# Nanobody substitutions at the surface of a SpoIIAA-like protein

The target was a SpoIIAA-like protein from Cytophagales, possibly one domain of a longer chain.

Target sequence: MLIYESDYSIFKYDEENSIFSHIFKPATEDLDAEKFKKEMLIYLEYFEKYKPKRALVNNQEMQFIIVPKLQNWHAQNIFPKCIELGVELAAIVISPDLFAHISMEQLMEEEKSGAVTVKYFEDVDEATKWLIS

Starting nanobody (VHH): QVQLQESGGGLVQAGGSLRLSCAASGSTDDIFFMGWYRQAPGKQRELLASIFGVDFIKYADSVKDRFTISRDNAKNTVYLQINSLKPEDTAVYYCNSKSYAGRRPVEDYWGQGTQVTVSS

Co-folded model of the target and the binder:
């Protein structure tokens, strides 16, 4: 079920499987640090509403490079709250853009507690299959 | 604005080692790429080693078993350890950084270079 759409993001929620999906859009090529922070704060608002156990992040059209300072901001302001709200699994569908992918992987590695199991996929269907297995 | 200052070059005997340093200062927050290049006389500048973000590293095949790139984030400094040096490694070694706005490259900064000379 579509629950939010912006120029940069689509959010979907599958209530049956408790999967919250964040789909990045091609306009992320034009994203900047402040707009990224805004999108992630909105993401967190929806995360608080649905309290999903499973997250899917679709980077297939994601072109934004998350620089180290912004990775650190996410680790301080977003990740801990998502963990507190109960997320257990995160499936990441990788970007074909190497730099966007590297930066997302580095962002996800900032989660040090082991509370969330993270796995990477090239294909959305394989990611979804893993999340519900 | 980013400023890059290389150091650590010099004259060394074949088989020897040097540690090159590249200190970055200024507006460093948007840097995602830092790399080491070299340029020998009459040759094109060649990429040797790169670090992307905090810890993703790539090497050129020609040097991957002898050169090591590393980073000290607290000092905004990138190092290139160059071992088992050969006369053909003689070149000016340059540090480079690239900053990005979203996916768009915004700024491409170069140091002044440091000379490495390997005697036989």
């Amino acid at each position: 079920m579509l629950i939010y759409e912006s120029d940069y993001s689509i959010f979907k929620y599958d209530e049956e499987n408790s999967i919250f999906s964040h789909i990045f859009k091609p306009a992320t090529e034009d994203l900047d640090a402040e707009k990224f922070k805004k999108e992630m704060l909105i993401y967190l608002e929806y995360f608080e509403k649905y309290k999903p156990k499973r997250a899917l992040v679709n980077n297939q059209e994601m072109q934004f490079i998350i620089v180290p300072k912004l990775q650190n901001w996410h680790a301080q302001n977003i990740f801990p709250k998502c963990i507190e709200l109960g997320v257990e699994l995160a499936a990441i569908v990788i970007s074909p853009d190497l730099f966007a992918h590297i930066s997302m992987e580095q962002l996800m590695e900032e989660e040090k507690s082991g509370a969330v199991t993270v796995k990477y996929f090239e294909d959305v269907d394989e990611a979804t299959k893993w999340l519900i297995s | 604005q980013v400023q890059l200052q290389e150091s650590g070059g010099g004259l060394v005997q074949a088989g020897g080692s040097l540690r090159l340093s590249c200190a970055a200062s200024g507006s460093t927050d948007d840097i995602f790429f830092m790399g080491w290049y070299r340029q020998a006389p009459g040759k094109q500048r060649e990429l040797l080693a790169s670090i992307f973000g905090v810890d993703f590293i790539k090497y050129a095949d020609s040097v991957k078993d002898r050169f090591t790139i590393s980073r000290d984030n607290a000092k905004n400094t990138v190092y290139l350890q160059i071992n088992s040096l050969k006369p053909e490694d003689t070149a000016v070694y340059y540090c480079n950084s690239k900053s990005y706005a979203g996916r768009r490259p915004v700024e491409d900064y170069w140091g002044q270079g440091t000379q490495v000379t390997v005697s036989s």

The site combined a loop and helix spanning target Q63 to Q71, a stretch from D97 to E109, and a short segment around E29. Much of it was hydrophobic, notably I65, V67, F99 and I102, with polar and charged residues nearby. Residues were numbered sequentially along each chain, without an antibody numbering scheme.

All structures and binding effects were computed, and none was measured. Each step introduced substitutions into the nanobody and was compared with the current lead, initially the starting design.

## The three CDRs and the hydrophobic patch

The first step combined F52→S, G102→K and R104→P, and computed binding fell sharply. F52 in CDR2 had rested against target F99 and I102, whereas the two CDR3 residues had made little or no contact. The variant could not be placed reliably. Loss of hydrophobic bulk was a plausible cause, as was a change in CDR3 shape.

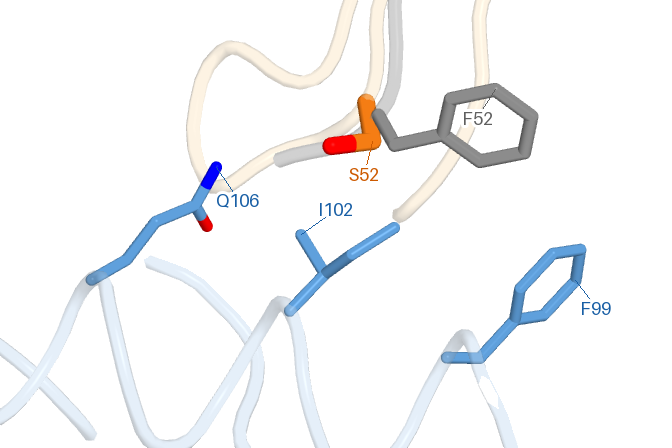
F52→S near target F99, I102 and Q106, with the variant overlaid on the earlier pose (old side chain gray, new one orange, target residues blue). Dashes in these pictures mark polar contacts in a single prediction; only those that persist from model to model count as bonds in the text.

With D30→Y, D55→Y and G102→L, computed binding went down. The new side chains all found partners: Y30 met target I65 and V67, L102 met Q63 and I65, and Y55 traded the hydrogen bond to Q106 for contacts with H74, A75 and F79. However, the nanobody shifted, separating its F32 from target F99 and breaking the salt bridge between its D29 and target K69. The new contacts apparently did not make up for the old.

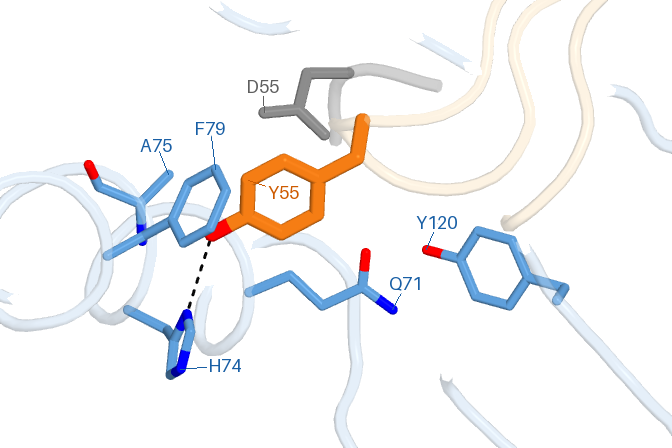
D55→Y near target H74, A75 and F79, with the old binder overlaid on the new pose.

F32→Y alone produced a large drop in computed binding. This CDR1 phenylalanine had been surrounded by target I65, V67, F99, I102 and S103, and the tyrosine variant had no dependable binding mode. The added hydroxyl probably lacked room or a hydrogen-bond partner in this mostly nonpolar setting.

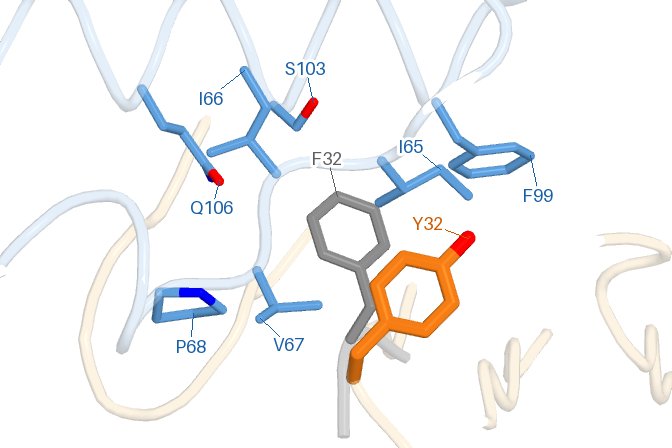
F32→Y among target I65, V67, F99 and S103.

## CDR1 and CDR2 around target P68 and Q106

Next came I31→F, V54→I and D55→S, which lowered computed binding steeply. In the current lead, I31 only grazed target P68, V54 lay against P68 and Q106, and both the V54 backbone and D55 hydrogen-bonded to Q106. The variant's position was uncertain, and this step could not separate the three effects.

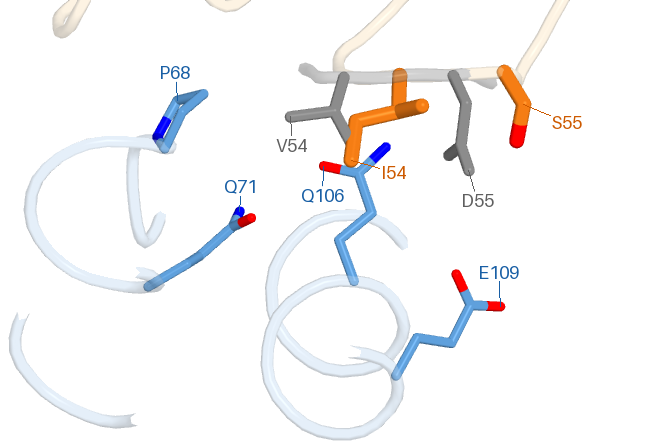
V54→I and D55→S near target P68, Q106 and E109.

D30→L, G53→T and V54→M also sent computed binding far down. Nanobody D30 had been at the fringe of target V67, while G53 and V54 faced P68 and Q106. No credible complex emerged. Larger side chains may have crowded the CDR2 turn, which could also have depended on the flexibility of glycine.

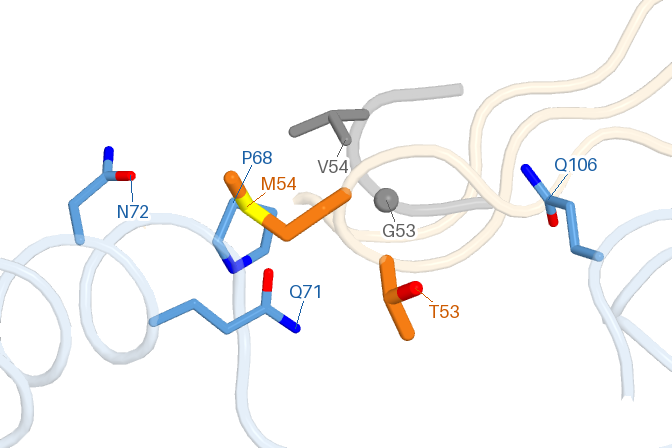
G53→T and V54→M near target P68, Q71 and Q106.

## Charged contacts and the edge of the site

After D29→N, F56→Y and R103→I, computed binding was much lower. Nanobody D29 had formed a salt bridge with target K69, and R103 another with D97 while lying along Q63, I65 and F99. F56 had covered target I102. Removing both charge pairs may explain why the variant found no well-defined position, although the hydroxyl added at 56 could have contributed.

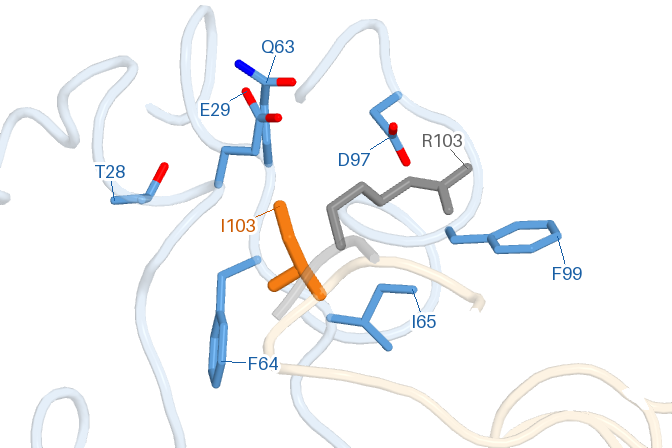
R103→I near target Q63, I65, D97 and F99, with the variant overlaid on the earlier pose.

I31→F, now on its own, caused a steep decline in computed binding. The isoleucine's marginal contact with target P68 did not explain the loss of a reliable complex, so an effect on CDR1 shape was possible. This substitution could by itself have accounted for the earlier result with V54→I and D55→S.

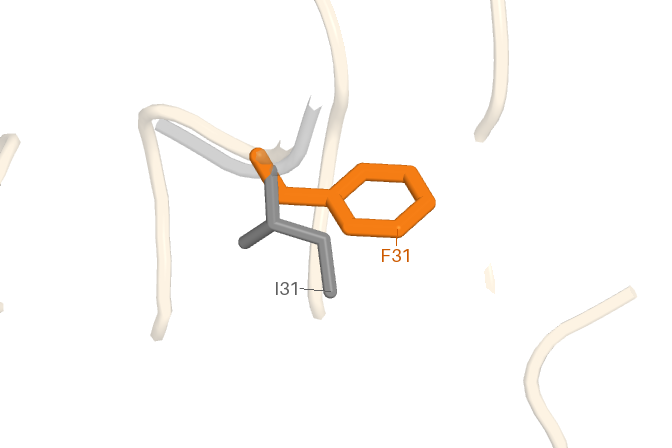
I31→F, with no target residue close enough to be drawn.

## CDR2 facing the target helix

D55→N left computed binding essentially unchanged and was not adopted. Asparagine kept the hydrogen bond to target Q106 and removed a negative charge close to E109. That charge therefore seemed to carry little net cost or benefit.

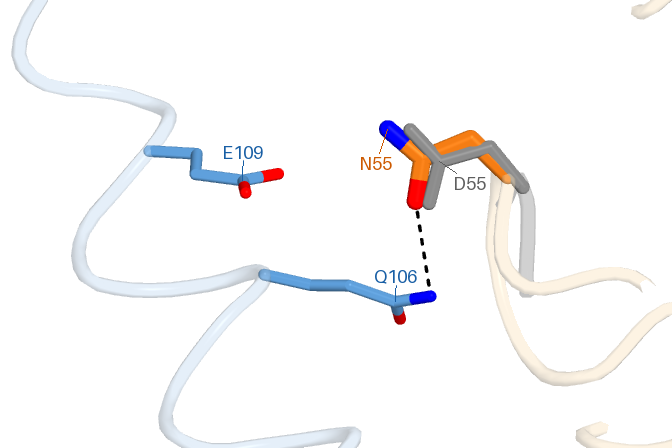
D55→N beside target Q106 and E109.

Computed binding dropped heavily with F52→I, D55→P and P105→K, and the complex became ill-defined. Proline could not replace the side-chain hydrogen bond from D55 to target Q106, and a β-branched isoleucine might have fitted poorly against F99. Nanobody P105 had made no consistent contact, but could have supported the CDR3 conformation.

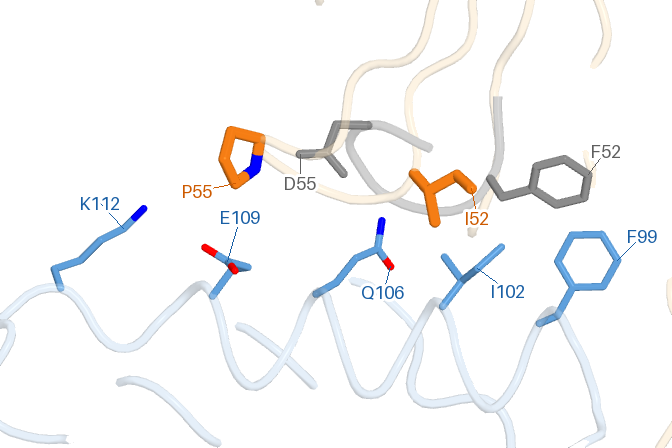
F52→I and D55→P near target F99, I102, Q106 and E109.

The single substitution F52→L raised computed binding, and this variant became the current lead. Leucine gave up the contact with target I102 but retained the one with F99 and the backbone hydrogen bond to Q106. Nanobody R103 also gained contact with target E29. A smaller side chain that was still hydrophobic may have let the loops settle more favorably.

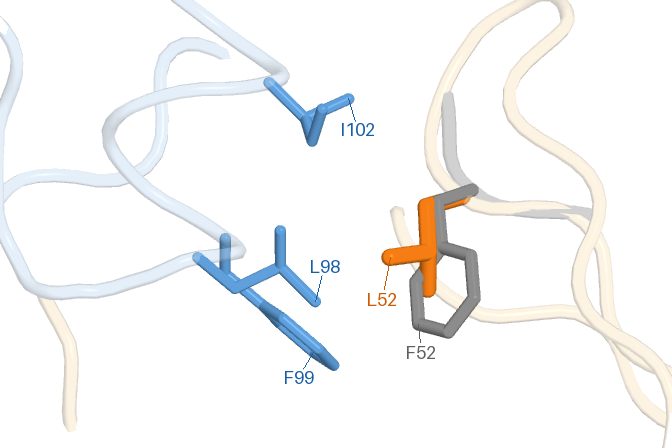
F52→L beside target L98, F99 and I102.

## The loop bases and CDR1

On the L52 design, K58→N, K98→L and D108→K brought computed binding down substantially. Of the original residues, only K58 had brushed the target, at L98. The new nanobody L98 reached target F99 and the binder shifted, gaining a few contacts but pulling F32 away from target I102 and S103, and Y100 away from F99. Disturbing these aromatic contacts probably outweighed the gains.

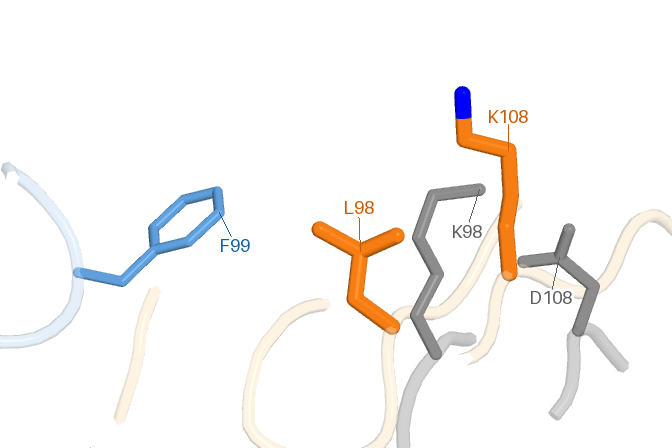
K98→L and D108→K, shown with target F99.

Computed binding went up with T28→I, I31→F and M34→T, and all three were carried into the current lead. None of the new side chains contacted the target consistently. Instead, nanobody D30 moved against target V67 and K69 and hydrogen-bonded to the K69 backbone, while the D29 salt bridge and the contact of F32 with V67 disappeared.

This suggested a rearrangement of CDR1, though no single substitution could be credited. I31→F had been strongly unfavorable alone in the starting design, so its effect appeared to depend on the surrounding sequence.

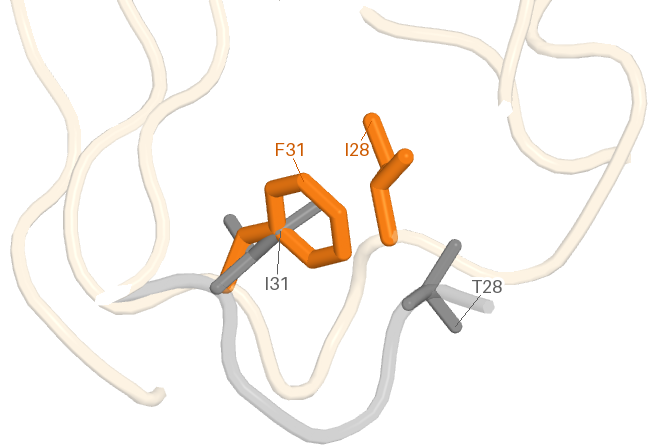
T28→I and I31→F, with no target residue near enough to appear.

## Contacts along target F99, I102 and Q106

D30→S, F32→N and Y100→V together cut computed binding severely. Nanobody D30 had engaged target V67 and K69, while F32 and Y100 had both covered I65 and F99. The variant could not be positioned with certainty, plausibly because two small side chains could not bury the hydrophobic surface that the rings had covered.

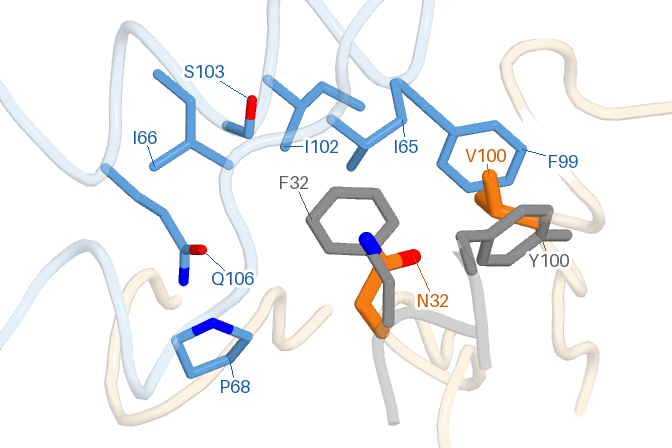
F32→N and Y100→V near target I65, F99, I102 and S103.

For F56→M, the fall in computed binding was large. Methionine still touched target I102, as phenylalanine had, so the contacts did not explain the result. A rigid, flat ring may have fitted better than a flexible chain.

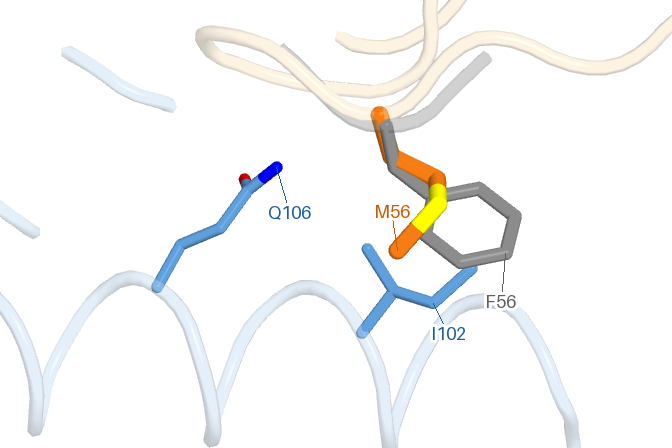
F56→M beside target I102 and Q106.

D55→G reduced computed binding. Glycine lost the hydrogen bond to target Q106 and kept only a faint contact there. Given the neutral result with asparagine, the hydrogen bond seemed to matter more than the charge, although glycine may also have loosened the turn.

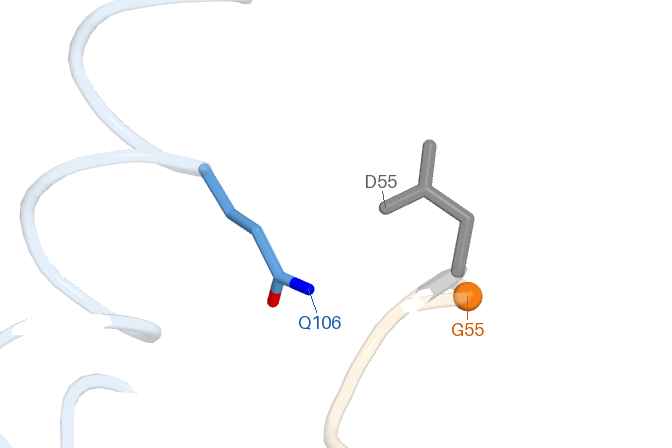
D55→G beside target Q106.

## The resulting interface

The best design carried T28→I, I31→F, M34→T and F52→L. Its computed binding was far above that of the starting nanobody, and its interface was predicted with confidence.

Final sequence: QVQLQESGGGLVQAGGSLRLSCAASGSIDDFFFTGWYRQAPGKQRELLASILGVDFIKYADSVKDRFTISRDNAKNTVYLQINSLKPEDTAVYYCNSKSYAGRRPVEDYWGQGTQVTVSS

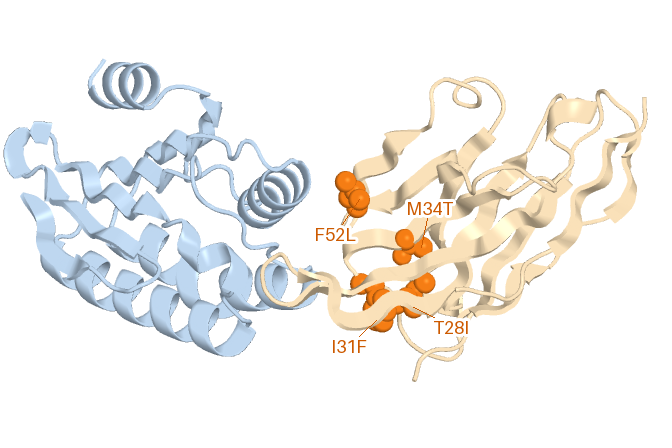
The final complex, with the target pale blue, the nanobody pale orange and the side chains that differ from the start as orange spheres.

The predictions favored hydrophobic coverage of target I65, F99 and I102, supplied by nanobody F32, F33, L52, F56 and Y100. Phenylalanine was preferred to tyrosine at 32 and to methionine at 56, whereas leucine was preferred to phenylalanine at 52. Target Q106 accepted a close approach by CDR2, with hydrogen bonds to the backbone of L52 and V54 and to an aspartate or asparagine at 55.

Polar contacts bordered this core, although their individual contributions were not isolated. Nanobody D30 hydrogen-bonded to the target K69 backbone, and G102 paired with the backbone of target L31 and I65. Nanobody R103 and R104 formed salt bridges with target D97 and D30, respectively.

The predictions argued against adding polarity at 32, removing the hydrogen-bonding side chain at 55, or gaining contacts at the price of pulling F32 and Y100 off the hydrophobic patch. Positions with little direct contact, such as 31, were best judged together with the rest of their loop.